Designing a minibinder against a bacterial DUF3231 family protein

A tyrosine stands out from the helical face of our target, a bacterial DUF3231 family protein, offering both a ring to pack against and a hydroxyl for hydrogen bonding.

The target sequence: MLDKIFSAGKADSSIHVGESYALWTQLQAWYDVQEVTEALLNYVKDGDFKLVLEQGIKLTKDNIAKLEDAMENYRVTFPQPPRKALREPAEPMTLTDENIFRLIFDISQTALSVHVKSISICLNDSLRKLFADFLSAELEAYDILVKFGKTKGWVHYPPSYKLAD

The starting minibinder, 83 residues long: SAEELIKRAKFILLRARLTMEDMDIFATALEDEEEVESVISKLERLLARLEKIGPELYPYYSASYKFHVNEIRELIEEIKRNS

Modelled complex:
């Protein structure tokens, strides 16, 4: 019994096509997030917001490394990084710190749901753990964004549950 | 440019939503109560989505994206041969 249980865990060395798709799309998404977020950082003026974004960029880089290790282990082909520069000489569209915050907030909020979906299709025990760890890290990052956005007034509130008298 | 960065961020969100729809298809295929024909139909719908809209959503990733789509196609054909 115990030997079969341990062997099953160690013998869990293959993945199904849904798991390979979850890995590929996650790495592609984070390559884009990394590039876009690093470029957006050049537009940020508030020093505290810069620190929040830099922390998020570091988290993304750490998670990319873990994901790449897993994809190498299962021989999943990597998406190629973008080859083109993102920046061209300025056009008058204005990026404010609030606009940048709301883009990053939406991305982080959506990522929570993506990680839950990825967990739900992983039958490989190591991959399910990997995506669960990604969710845990994103929950902490999202909490920071919510708290920071509240201090700046950049979070939009639905109507209050309880009306004042 | 600032406009291009906003466009890229919105594409990240769009692709995330499409990815979740695709994962819902895989999740329903994991339910043992589906007939083989139903699983094949769901995978073919997924393949059609990946073939139709994928190149517009992944312009810089086309080679590796196409490789992945081919792996899904081969899986569907294997299932058909054995069903």
């Amino acid at each position: 019994m115990l030997d079969k249980i341990f062997s099953a865990g160690k013998a869990d060395s293959s993945i199904h096509v849904g798991e390979s798709y979850a890995l590929w799309t996650q790495l592609q998404a984070w390559y884009d997030v990394q590039e876009v977020t690093e470029a957006l950082l050049n537009y940020v003026k508030d020093g505290d917001f810069k620190l929040v974004l830099e922390q998020g960029i570091k988290l993304t880089k750490d998670n990319i490394a873990k994901l790449e290790d897993a994809m190498e282990n299962y021989r999943v082909t990597f998406p190629q990084p973008p080859r083109k520069a993102l920046r061209e000489p300025a056009e008058p569209m204005t990026l404010t710190d609030e606009n940048i915050f709301r883009l990053i907030f939406d991305i982080s909020q959506t990522a929570l749901s993506v990680h839950v979906k990825s967990i739900s299709i992983c039958l490989n025990d190591s991959l399910r753990k990997l995506f669960a760890d990604f969710l845990s890290a994103e929950l902490e990052a999202y909490d920071i964004l919510v708290k920071f956005g509240k201090t700046k007034g950049w979070v939009h509130y639905p109507p209050s549950y309880k009306l004042a008298d | 440019s600032a406009e291009e960065l906003i466009k890229r961020a919105k594409f990240i969100l769009l692709r995330a939503r499409l990815t979740m729809e695709d994962m819902d298809i895989f999740a329903t295929a994991l339910e043992d109560e589906e007939e083989v024909e139903s699983v094949i139909s769901k995978l073919e719908r997924l393949l059609a989505r990946l073939e139709k809209i994928g190149p517009e959503l992944y312009p810089y990733y086309s080679a590796s994206y196409k490789f992945h789509v081919n792996e899904i196609r081969e899986l569907i054909e294997e299932i058909k041969r054995n069903s």

Every structure and binding verdict here comes from computation, not from experiment.

That tyrosine is Y21. Binder helix 1 runs from target Y43 and L95, past the acidic D32 and E35, to Y21, K117 and I121. Helix 3 and the preceding loop gather around target W24. Each candidate is built on the best design so far, called the reference, and compared with it.

1. With E3M/L13Y, the binder is expected to bind far less tightly. In helix 1, L13 rests on target D106, I107 and T110, and tyrosine gives up I107. Binder E3 only grazes the target, and methionine finds no lasting contact. The ring may fit poorly where leucine sat, though neither substitution is tested alone.

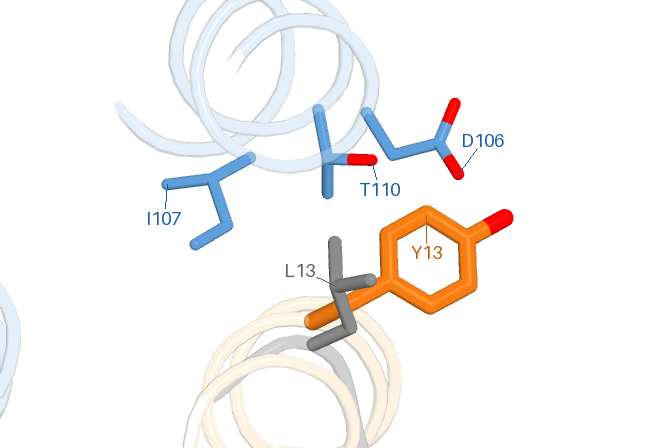
Binder substitution L13Y, with the old side chain gray, the new one orange, and target D106, I107 and T110 blue. In every panel, a dashed line is a polar contact in that particular model; the text follows the consensus of the predictions, so the two can differ.

2. If M23P/F26Y goes ahead, the reference is predicted to remain much the better binder. On helix 1, M23 contacts target A22, K117 and I121, while F26 covers V17, G18, Y21 and I121. The candidate cannot be placed reliably. Proline, lacking a backbone amide hydrogen, plausibly disrupts this stretch of helix.

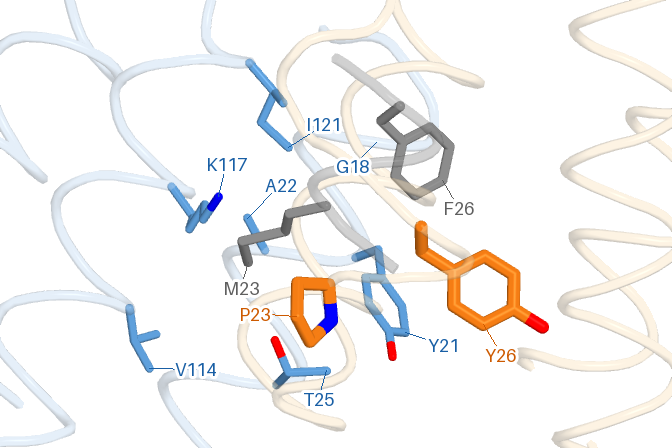
M23P/F26Y laid onto the earlier pose, near target G18, Y21, A22, K117 and I121.

3. The R15T/S64L candidate is weighed against the reference, and its predicted binding is far worse. Binder R15 in helix 1 forms a salt bridge with target D32, and S64 in helix 3 touches target W24. No trustworthy pose emerges, so lost charge pairing and crowding by leucine are only possible explanations.

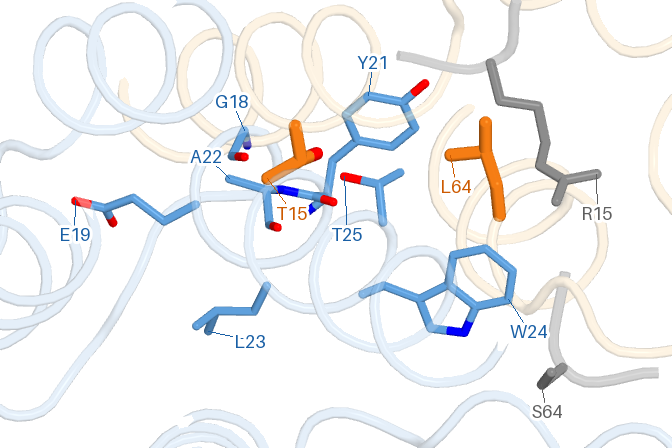
R15T/S64L laid onto the earlier pose, with target Y21, W24 and T25 among the residues drawn.

4. If the binder is given A2H/L75V, it is predicted to bind the target worse. At the start of helix 1, A2 nestles against target Y43 and hydrogen-bonds to it through the backbone. Histidine leaves Y43 for M93 and a hydrogen bond to T94, perhaps a poor exchange. In helix 3, the shorter V75 still reaches target V17.

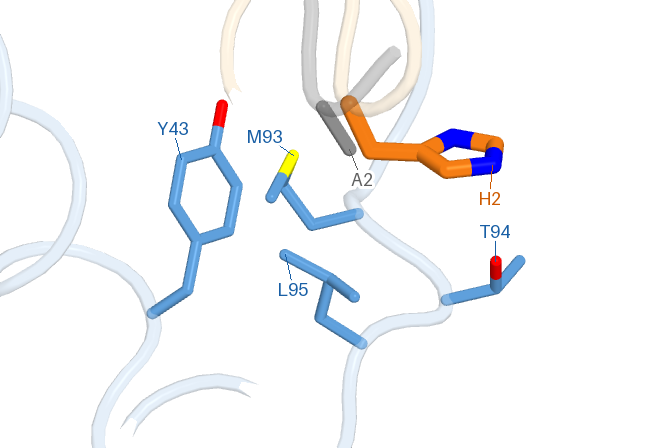
A2H beside target Y43, M93, T94 and L95.

5. With M23Y/H68L, binding is expected to be much weaker. In the reference, M23 lies among target A22, K117 and I121, and H68 in helix 3 meets target S20 and W24. The candidate's placement is uncertain. A rigid ring may not fit where methionine bends, but losing the histidine could matter too.

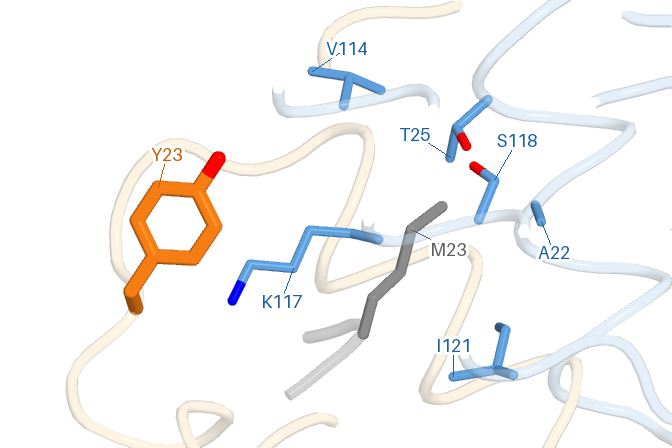
M23Y laid onto the earlier pose, among target A22, V114, K117, S118 and I121.

6. If D22M/M23L goes ahead, the candidate is predicted to roughly match the reference, which stays. Binder M22 still lies against target Y21 but lacks aspartate's hydrogen bond. L23 keeps target K117 and I121 and trades A22 for S118, while binder T19 gains a hydrogen bond to target T25. Position 23 apparently tolerates another aliphatic side chain of similar size.

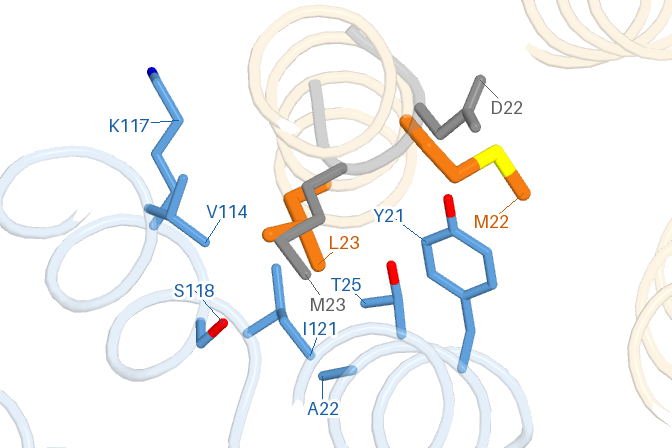
D22M/M23L with target Y21, A22, K117, S118 and I121.

7. Set against the reference, T19S/F26Y is computed to bind worse. Position 19 in helix 1 only brushes the target with either side chain. Binder Y26 keeps target V17, G18 and Y21, but both it and binder L30 lose I121. The added hydroxyl may suit this nonpolar patch poorly, which would fit both candidates carrying F26Y.

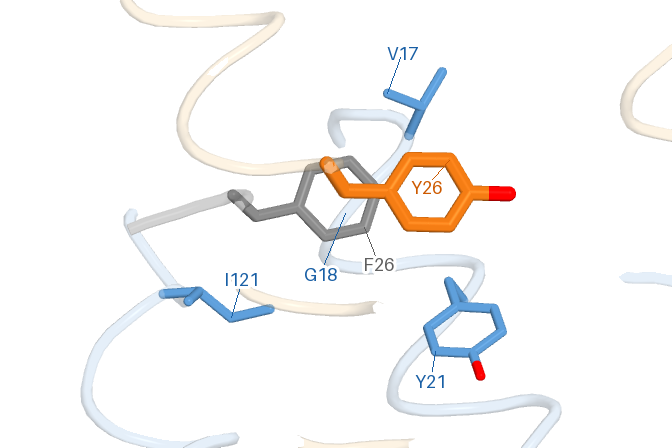
F26Y with target V17, G18, Y21 and I121.

8. Given E3Q/L50F, the binder is predicted to bind less well. Glutamine loses E3's faint touch on target E91 and M93. In helix 2, F50 meets target Y21 as leucine did. Binder R15 gains a hydrogen bond to target Q28, but F26 and L30 both come off target I121, suggesting that the end of helix 1 is disturbed.

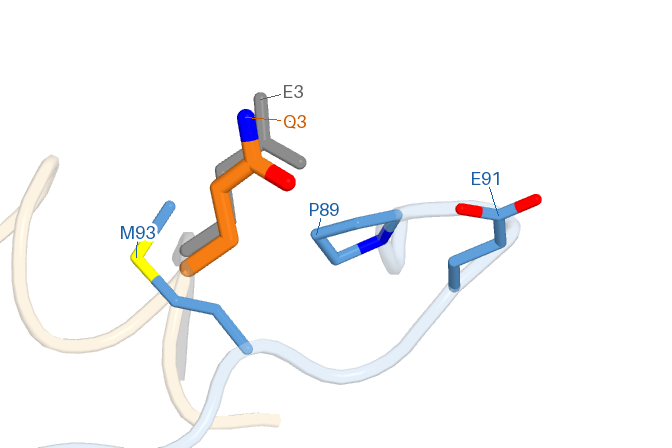
E3Q near target P89, E91 and M93.

9. With T19M/S64M, the binder is expected to hold less tightly. Binder M19 now settles on target T25, and M64 extends from target W24 to T77, F78 and P79. Both methionines touch more than the residues they replace, so the contacts do not explain the loss.

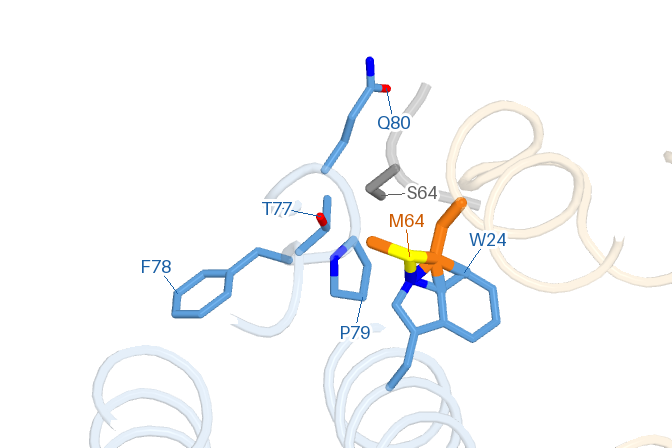
S64M with target W24, T77, F78 and P79.

10. If A9F/H68S goes ahead, the reference is predicted to stay ahead. In helix 1, A9 touches target L103, and phenylalanine adds V36, L40, I104 and I107. Serine at binder position 68 keeps only a glancing contact with target W24. The ring may be too bulky for this hydrophobic hollow, or the lost histidine packing may outweigh it.

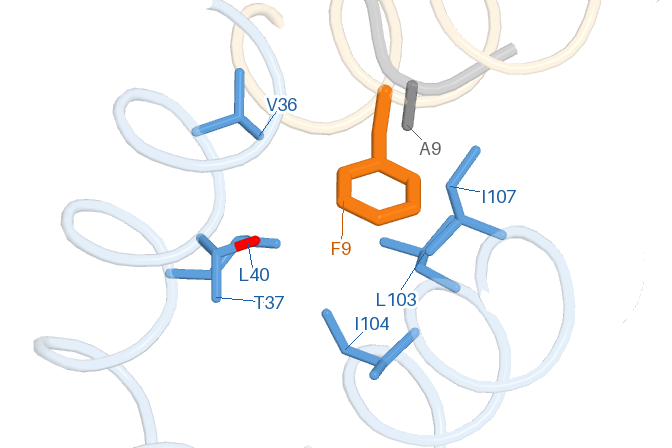
A9F among target V36, L40, L103, I104 and I107.

11. The Y60H/S64V candidate is compared with the reference, and its modelled binding is worse. Binder loop residue Y60 leans on target P82, whereas histidine has no stable partner. V64 keeps target W24 and adds T77. Elsewhere, binder R8 loses its salt bridge to target D32 and Y65 leaves target W24, losses that may contribute.

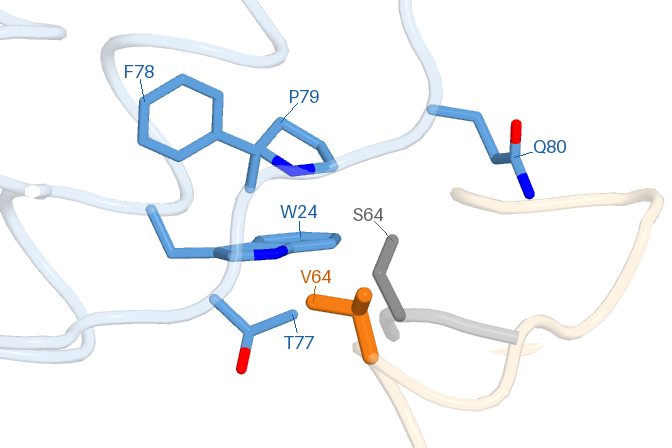
S64V beside target W24 and T77 through Q80.

12. If the binder receives A16M/Y58F, it is predicted to bind worse. In helix 1, A16 scarcely reaches target T110 and V114, while methionine contacts both, plus I107 and A111. In the binder loop, F58 preserves tyrosine's contacts with target W24 and Q28. Nothing in these contacts accounts for the decline.

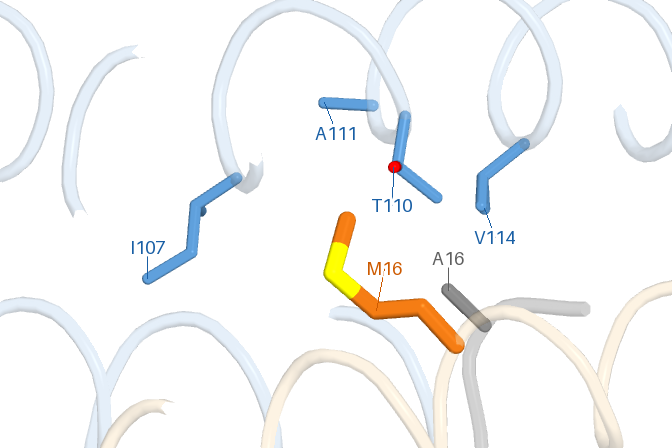
A16M with target I107, T110, A111 and V114.

13. With D22Y/R49Q, the binder is expected to bind more tightly, and this becomes the reference. Binder Y22 gives up aspartate's hydrogen bond but stays against target Y21. Position 49 in helix 2 has no persistent target contact before or after. Binder F67 gains target Y21 and W24, F26 trades Y21 for H16, and L30 and L50 lose their contacts. An aromatic neighbour may suit Y21 better than a carboxylate, which is costly to bury, though R49Q could help indirectly.

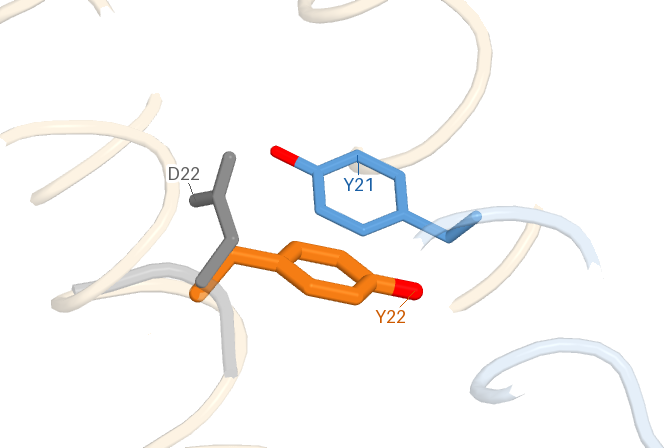
D22Y beside target Y21.

14. If A9T/E71A goes ahead, the reference is predicted to be outperformed, so both substitutions are carried forward. Binder T9 keeps target L103 and adds I107, which binder I12 releases. In helix 3, A71 touches target Y21 as glutamate did. Modest extra bulk at position 9 may help, as may removing another charge beside Y21, but the two effects cannot be separated.

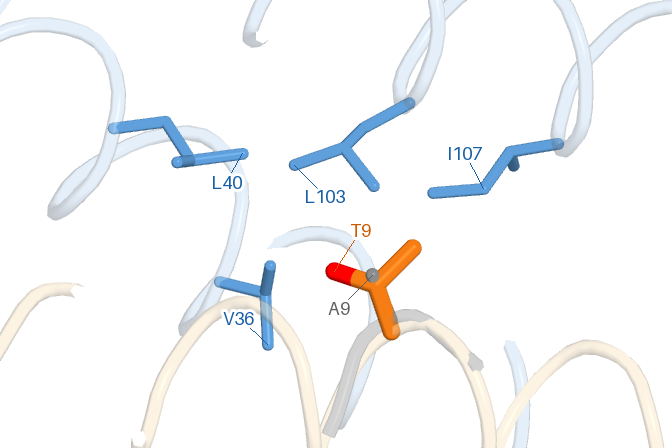
A9T among target V36, L40, L103 and I107.

15. Judged against the new reference, T19N/L57I has about the same predicted binding and is not kept. Binder T19 now rests on target Y21, while asparagine hydrogen-bonds to it and touches T25. Position 57 in helix 2 makes no lasting contact either way. Binder R8 and Y61 gain polar contacts with target D32 and E35, respectively, but binder F67 loses Y21 and T25. The gains and losses may cancel.

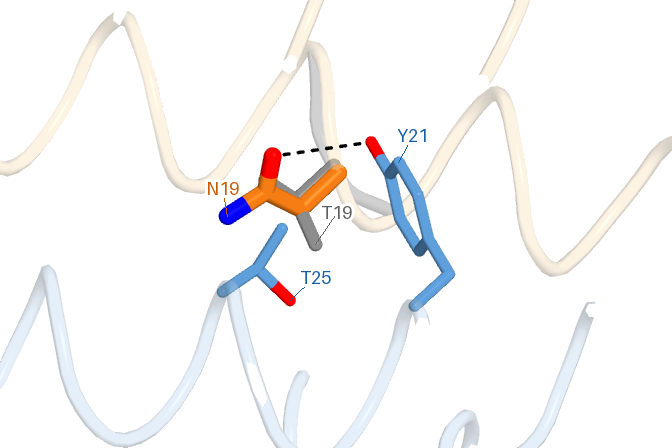
T19N with target Y21 and T25.

16. If the binder is given F67I/A71G, it is expected to bind far worse. In helix 3, F67 spans target Y21, W24 and T25, and A71 touches Y21. The candidate shifts its pose, leaving I67 on target Q80 and G71 just skimming W24. Losing the ring probably removes useful packing, and glycine may also loosen the helix.

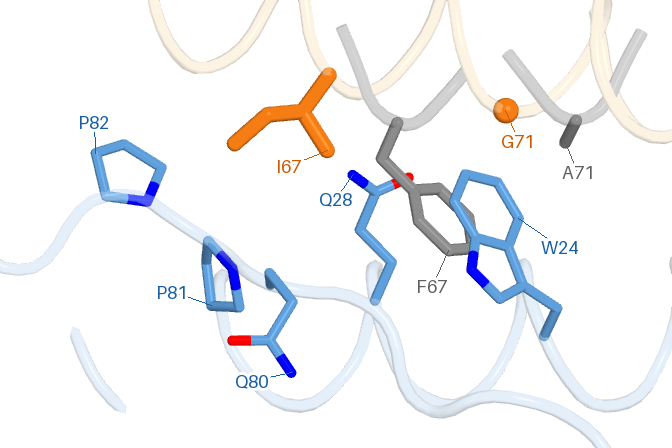
F67I/A71G with the old binder laid onto the new pose, near target W24, Q28, Q80, P81 and P82.

The best design is candidate 14, which carries A9T/D22Y/R49Q/E71A. It has a confidently modelled interface and is predicted to bind far better than the start.

Its sequence: SAEELIKRTKFILLRARLTMEYMDIFATALEDEEEVESVISKLERLLAQLEKIGPELYPYYSASYKFHVNAIRELIEEIKRNS

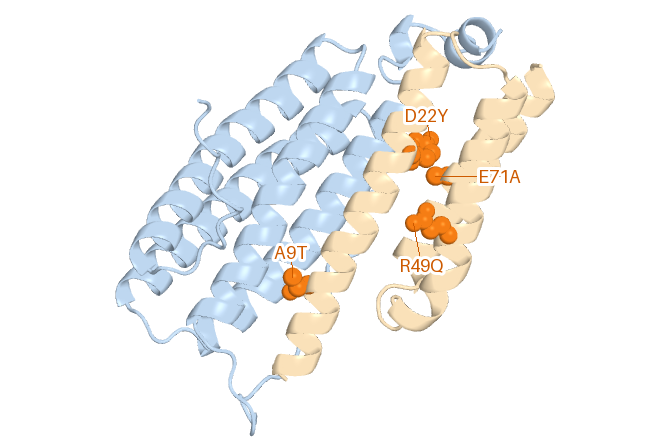
The final complex, with the target pale blue, the binder pale orange, and side chains that differ from the start as orange spheres.

The predictions favor a binder that surrounds target Y21 with aromatic and small uncharged side chains, here Y22, F67, H68, T19 and A71. Both improvements remove a carboxylate from this neighbourhood, although substitutions always come in pairs, so individual preferences remain inferences. Next to this cluster, the predictions favor methionine or perhaps leucine at binder position 23, against target K117, and phenylalanine at 26, against V17 and I121.

Along the rest of helix 1, the favored pattern is small residues at 2, 9 and 16, with aliphatic packing from L5, I6, I12, L13 and M20. Binder R8, R15 and D24 form salt bridges with target E35, D32 and K117, respectively. In the final model, binder A29, L30, L75 and I79 also cover the target's hydrophobic L2, I5 and F6, while binder D32 sits near the like-charged target D3, an untested liability.

The predictions argue against proline or tyrosine at binder position 23, tyrosine at 13 or 26, larger hydrophobic residues at 64, and giving up R15, F67 or H68. Extra contact alone is a poor guide, since candidates with phenylalanine at 9 or methionine at 16 or 64 reach more of the target from those positions and are still predicted to bind worse.